A phenylalanine on one helix of the target lies beside two isoleucines, forming a nonpolar patch bordered by charged side chains. The target is a CHC2-type zinc finger domain-containing protein from Eubacteriales, and the binder is a nanobody. All structures and outcomes described here are computed predictions, and none has been measured.

Target sequence: MKVINAAVIDKIKEFNNIEDVIGENIKLEKKGASYTGLCPFHKEKTPSFHVNSKDGYYKCFGCGEAGDVITFIEKYKNYSFQEAVEYLADRANITLQEASVKKKLKMIS

Starting nanobody: QVQLVESGGGLVQAGDSLRLSCAASGRTDRIYTMAWFRQAPGKEREFVAAISWIFGSTYYADSVRGRFTISKDNAKNTVNLRMNSLKSEDTAIYYCAASLYLRGGGEIEEEQVSYWGQGTQVTVSS

Backbone model:
Amino acid sequence: MKVINAAVIDKIKEFNNIEDVIGENIKLEKKGASYTGLCPFHKEKTPSFHVNSKDGYYKCFGCGEAGDVITFIEKYKNYSFQEAVEYLADRANITLQEASVKKKLKMIS
Amino acid sequence: QVQLVESGGGLVQAGDSLRLSCAASGRTDRIYTMAWFRQAPGKEREFVAAISWIFGSTYYADSVRGRFTISKDNAKNTVNLRMNSLKSEDTAIYYCAASLYLRGGGEIEEEQVSYWGQGTQVTVSS
Repeated sequence: MKVINAAVIDKIKEFNNIEDVIGENIKLEKKGASYTGLCPFHKEKTPSFHVNSKDGYYKCFGCGEAGDVITFIEKYKNYSFQEAVEYLADRANITLQEASVKKKLKMIS
Repeated sequence: QVQLVESGGGLVQAGDSLRLSCAASGRTDRIYTMAWFRQAPGKEREFVAAISWIFGSTYYADSVRGRFTISKDNAKNTVNLRMNSLKSEDTAIYYCAASLYLRGGGEIEEEQVSYWGQGTQVTVSS
């Protein structure tokens, strides 16, 4: 079990720009200060999926799906929170520390 | 990196109203969700209410829905909990919480809380 605390989350988001992460997975077009594209979470023909790079979130105005870069990976890849954080850490070359044996036993029980 | 300071707790009578405030300071630009939790003596800490910092949407535990209102003041980096029609079972230490984790809606789990305040006591007498 990897240690996921506030400092880790902060670093994950700092070194994984949401527009870059999402843009590696779906087609985005820059529209002024944001990016738009077709939503990957529901079927549509008109782009309603918006990415706000300044504030680090996405929102689909068609289906209401919204979240940060970690949420995107969870939903898009069907990952758990732990798996999504580990994926983004690996993508950004961030080393996560293993929980100690004593902490691992508490987490399991 | 983030400090949360609650205020507004106290002793009130059942049926009264009370307003809690939580001031956030430090590196607050990465906070996406603010919430209130509470812990009564001998019980586990439980979710009370949350507000999305970006979307403004609110979420409430069933036990407080319709009685409590969470709101935010972006200019002061403050979140408030207005508690109406207080009951003795609302007696607890109320904790302000902040999360760097954002999803489209719902309650915040304790595991998703990044920062906790010290708590403020609310006591409701009959």

Numbering is sequential along each chain and follows no antibody scheme. In the starting model, the binder's CDR3 lies against the target's helices and hydrogen-bonds to target D68, CDR2 covers target Y57, and CDR1 reaches target D10 and K13. Each step mutates the template, the best design so far, and is compared with it.

Step 1, R to M at position 27, is predicted to be neutral. Neither side chain at this CDR1 position contacts the target steadily. Binder Y32 loses its hydrogen bond to the target D55 backbone at no evident cost, and the template is unchanged.

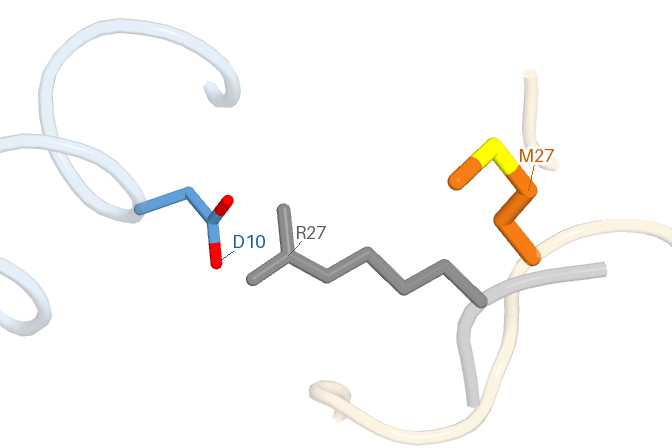
R to M at position 27 is shown with target D10, with the old side chain gray, the new one orange and target residues blue. Throughout, dashed lines are the polar contacts of just the one model drawn; the description keeps to bonds found in a majority of the models.

Step 2, S to E at position 114, is disfavored by the calculation. The serine only grazes target A6, and the mutant cannot be placed reliably. A carboxylate may be poorly suited to this nonpolar edge.

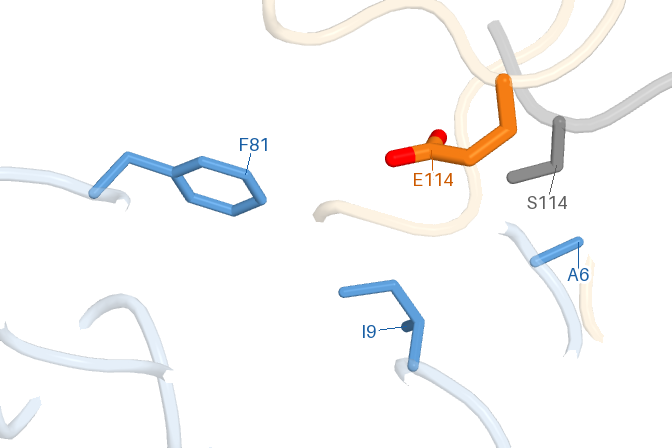
S to E at position 114 is shown with target A6, I9 and F81.

Step 3 combines R to V at position 27, F to A at 55, R to M at 103 and Y to K at 115, for a predicted loss. In the template, binder F55 covers target Y57, K59 and A66, and binder Y115 rests on target A6. Removing both rings could cost packing, but the mutant's pose is uncertain and no single mutation can be blamed.

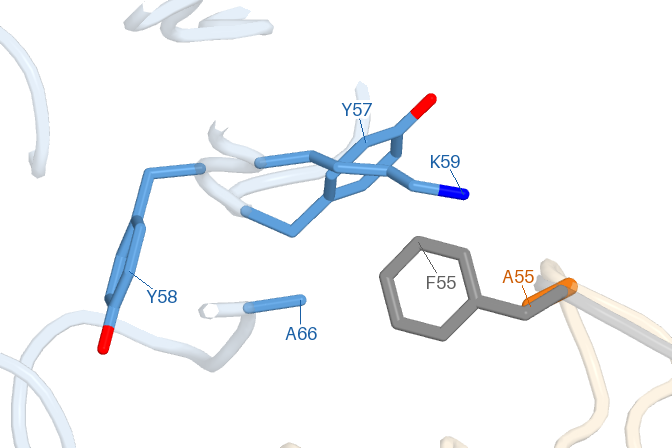
F to A at position 55, laid onto the template's pose, is shown with target Y57, K59 and A66.

Step 4, with Y to S at position 101, L to Y at 102, R to T at 103 and Y to F at 115, is inferior by the score. It alters binder Y101, which contacts target I70, E74 and F81, and binder L102, whose backbone bonds to target D68 and T71. No dependable pose emerges, so the cause is unresolved.

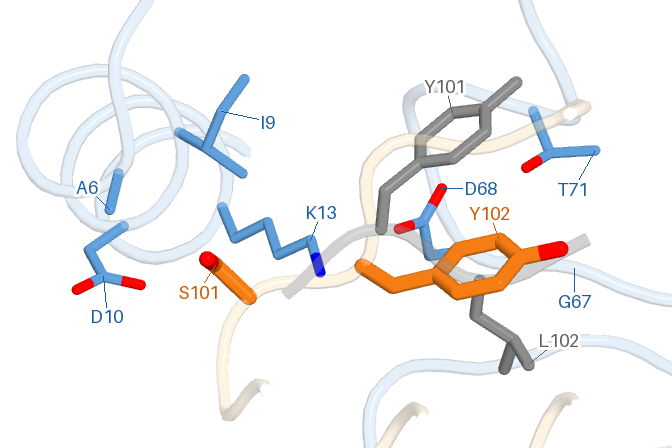
L to Y at position 102 and Y to S at 101 are shown with target I9, D68 and T71.

Step 5 introduces R to K at position 30, I to L at 54, L to V at 100 and G to D at 104, with no predicted change. The first three are conservative replacements of residues that meet target D10, Y57 and the A6/I9 pair, respectively. The mutant's placement is doubtful, however, so survival of these contacts is not established, and the template stands.

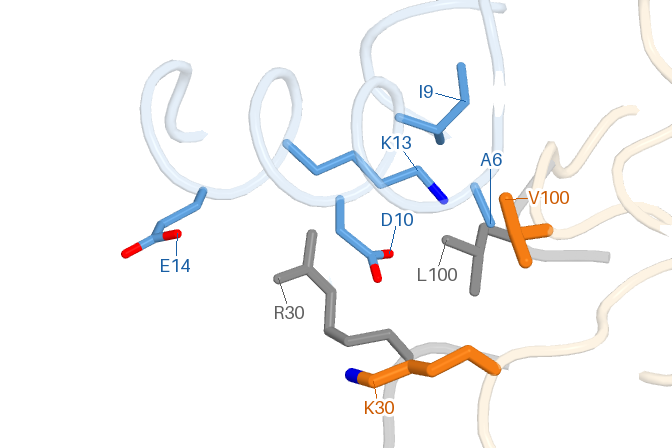
L to V at position 100 and R to K at 30 are shown with target A6, I9, D10 and K13.

In step 6, F to I at position 55 leaves the score about level and is not kept. The isoleucine still touches target Y57 but misses K59 and A66, while binder Y32 gains contact with target D68. An aromatic ring appears dispensable here when a nonpolar side chain replaces it.

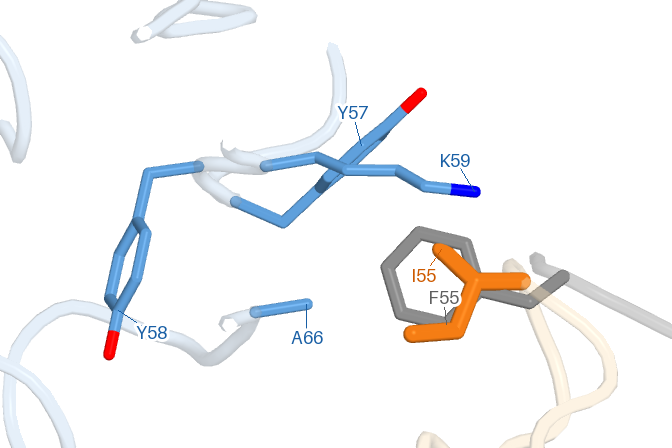
F to I at position 55 is shown with target Y57, K59 and A66.

Step 7, comprising R to L at position 27, L to F at 100, Y to K at 101 and R to Y at 103, is predicted to be deleterious. Binder L100 normally lies on target A6 and I9. A larger ring there, or a charge where Y101 meets target I70 and F81, could be disruptive, although the model is too uncertain to tell.

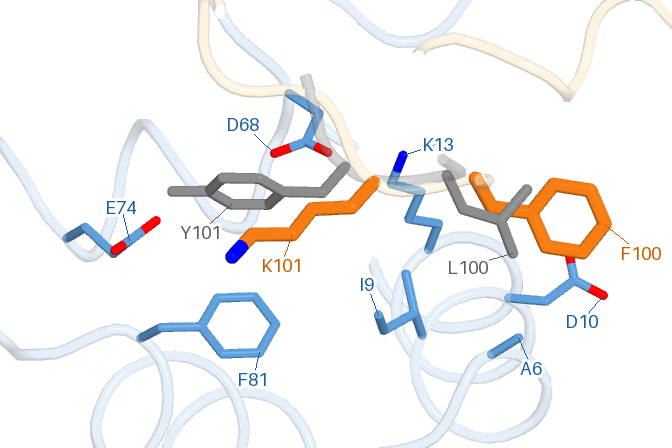
Y to K at position 101 and L to F at 100 are shown with target A6, I9, E74 and F81.

Step 8 makes R to S at position 27, L to R at 100, L to N at 102 and S to W at 114, and is predicted to destabilize the complex. Two interface leucines become polar, which plausibly sacrifices packing against target A6, I9 and Y57. Without a reliable pose, this remains conjecture.

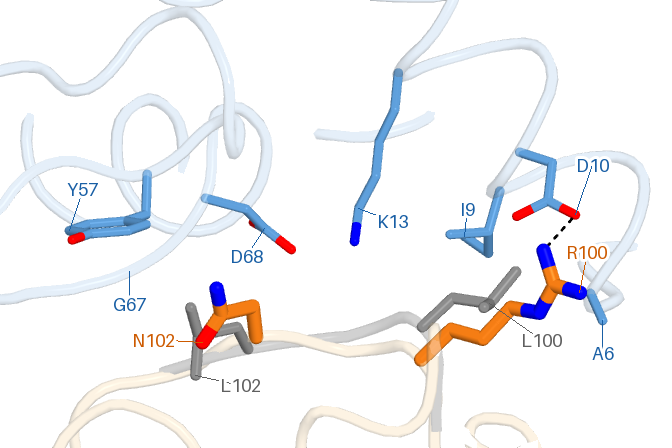
L to N at position 102 and L to R at 100 are shown with target A6, I9, Y57 and D68.

Step 9, Y to P at position 32, is neutral by the calculation and is not retained. The tyrosine rests on target K13 and bonds to the target D55 backbone, whereas proline merely brushes K13. Those contacts seem to contribute little overall.

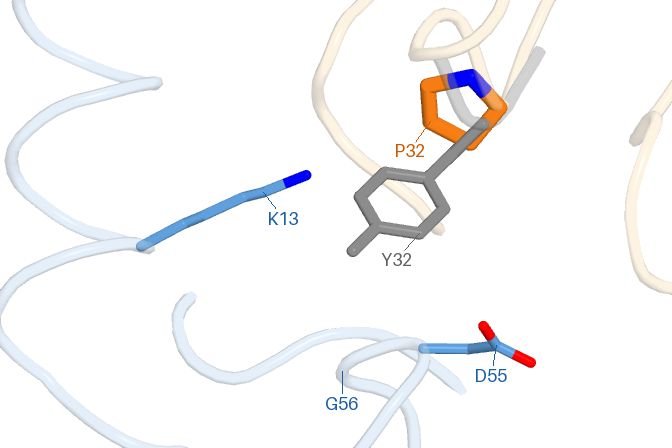
Y to P at position 32 is shown with target K13 and D55.

For step 10, S to V at position 114, neither gain nor loss is predicted, and the serine stays. Valine makes fuller contact with target A6. Together with step 2, this suggests that the edge accepts a small uncharged side chain more readily than glutamate.

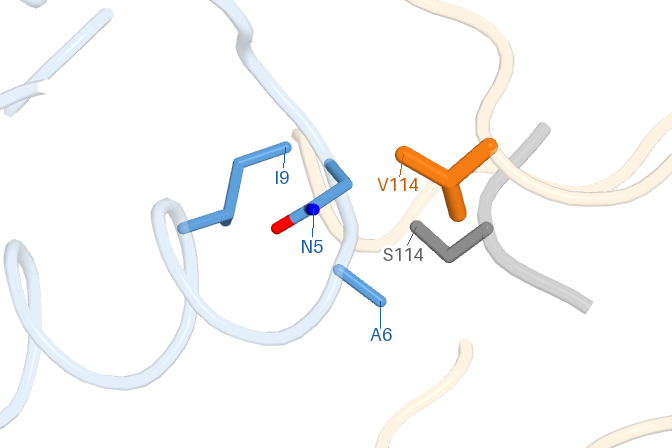
S to V at position 114 is shown with target N5, A6 and I9.

Step 11, Y to I at position 101, yields a large predicted gain and becomes the template. The tyrosine touches target I70, E74 and F81 and hydrogen-bonds to E74. Isoleucine gives up that bond and settles against target I9 and F81. A compact, branched hydrocarbon probably fits this nonpolar patch better than a long ring with a polar tip.

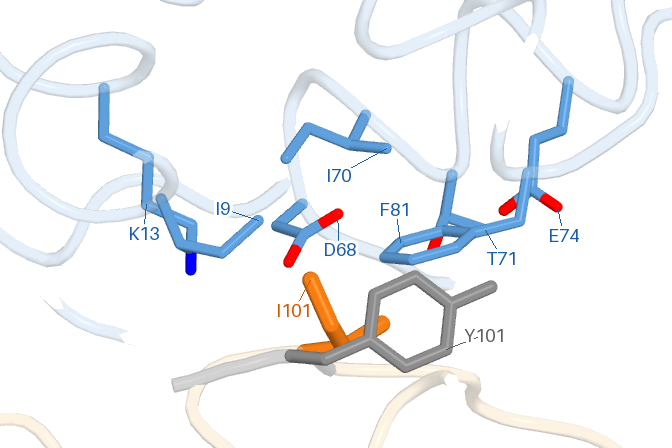
Y to I at position 101 is shown with target I9, I70, E74 and F81.

Step 12, Y to G at position 32, is predicted to be beneficial and is carried forward. The bond to the target D55 backbone disappears, and glycine makes no steady contact. Elsewhere, binder I101 gains target I70, while binder L102 leaves target G67. The benefit may be indirect, through a small resettling of CDR3.

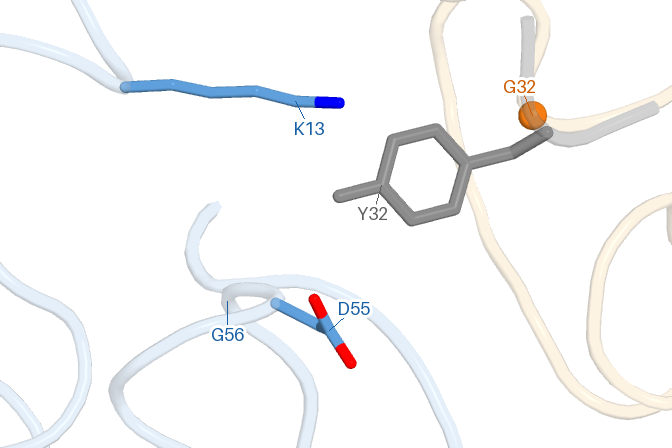
Y to G at position 32 is shown with target K13 and D55.

In step 13, the calculation disfavors E to H at position 111. Both side chains lie against target F81, so the contacts do not explain the loss.

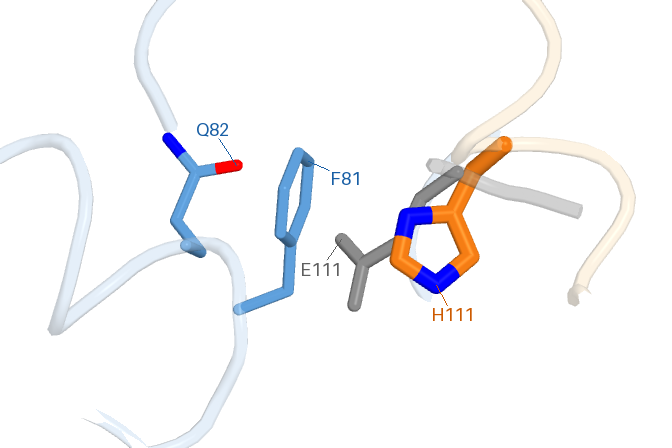
E to H at position 111 is shown with target F81 and Q82.

Step 14 joins I to L at position 54, L to N at 102, R to N at 103 and Q to F at 112, giving a large predicted loss. In the current template, binder R103 forms a salt bridge with target E74, and binder Q112 hydrogen-bonds to the same glutamate. Replacing both partners may contribute, but the mutations are not separated and the pose is unreliable.

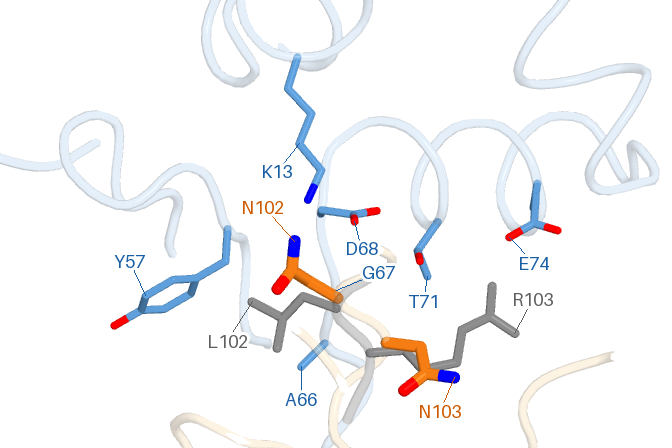
L to N at position 102 and R to N at 103, laid onto the template's pose, are shown with target Y57, D68, T71 and E74.

Step 15, with G to R at position 32, M to S at 34, L to A at 102 and G to A at 104, is superior by the score, and all four enter the template. Binder A102 loses contact with target Y57 but keeps its backbone bonds to target D68 and T71, suggesting that the main chain matters most there. Binder A104 keeps its backbone bond to target A66 and adds packing, while binder F55 trades target K59 for G67. Binder S34 has no steady contact, and R32 sits near the like charge of target K13. The gain belongs to the set as a whole.

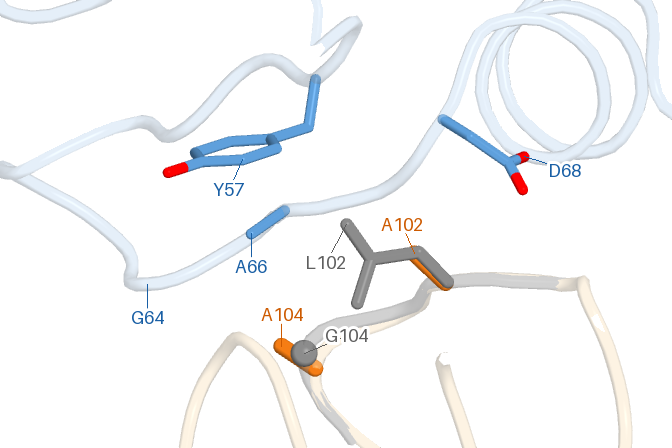
L to A at position 102 and G to A at 104 are shown with target Y57, A66 and D68.

Step 16, I to Y at position 101, is predicted to be strongly deleterious. The restored tyrosine hydrogen-bonds to target T71 and E74 but loses target I9, and the salt bridge from binder R103 to E74 breaks. As in step 11, nonpolar fit appears to outweigh added hydrogen bonds, and the hydroxyl may also compete with the arginine for E74.

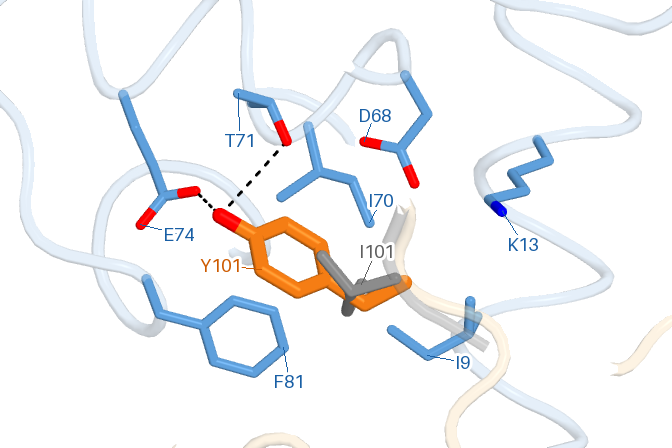
I to Y at position 101 is shown with target I9, T71, E74 and F81.

Step 17, combining R to D at position 30, A to V at 104, E to D at 111 and Q to L at 112, is strongly disfavored by the calculation. Binder D30 replaces a salt bridge to target D10 with like-charge proximity, and V104 loses the backbone bond to target A66. The shorter binder D111 no longer reaches target F81, and L112 touches F81 but cannot bond to target E74. Binder R103 also leaves target T71. Any of these changes could contribute.

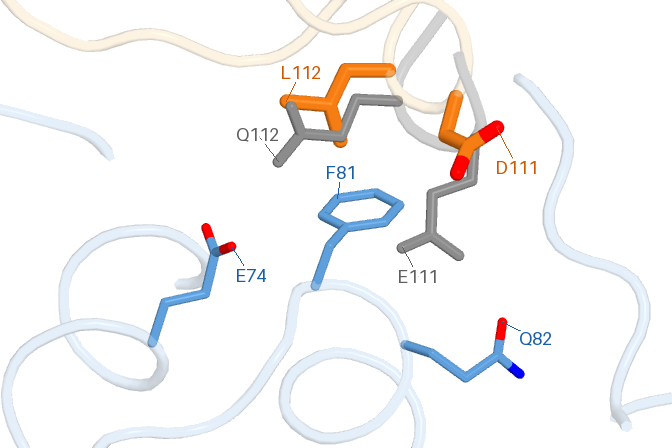
Q to L at position 112 and E to D at 111 are shown with target E74, F81 and Q82.

Step 18, E to P at position 107, is predicted to be neutral and is not adopted. Neither residue contacts the target steadily, although the pose shifts and binder R30 gains packing against target D10.

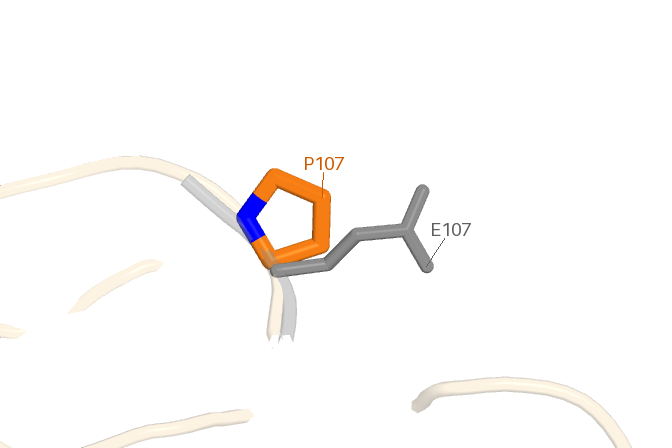
E to P at position 107 is shown, with no target residue close enough to be drawn.

The best design is the template from step 15, which carries R32, S34, I101, A102 and A104. It is far superior to the start by the score, and its interface is modelled with confidence.

Final nanobody: QVQLVESGGGLVQAGDSLRLSCAASGRTDRIRTSAWFRQAPGKEREFVAAISWIFGSTYYADSVRGRFTISKDNAKNTVNLRMNSLKSEDTAIYYCAASLIARAGGEIEEEQVSYWGQGTQVTVSS

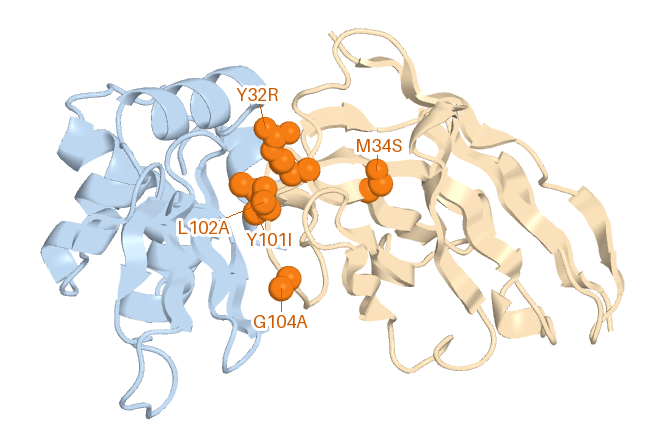
The final complex is shown with the target pale blue, the binder pale orange and side chains that differ from the start as orange spheres.

For this target, the predictions most clearly favor isoleucine over tyrosine at binder position 101, against target I9, I70 and F81, with binder L100 alongside on target A6 and I9. They favor designs that preserve backbone bonds from binder 102 to target D68 and T71 and from binder 104 to target A66, and alanine suffices at both positions. The favored design also pairs binder R30 with target D10, offers R103 and Q112 to target E74, and covers target Y57 with nonpolar residues at 54 and 55, although the evidence for these comes mostly from combined mutations. Binder position 32 needs no aromatic ring. The calculations argue against histidine at 111 and glutamate at 114 and, more tentatively, against an acid facing target D10, a branched side chain at 104, or polar replacements across positions 100 to 102.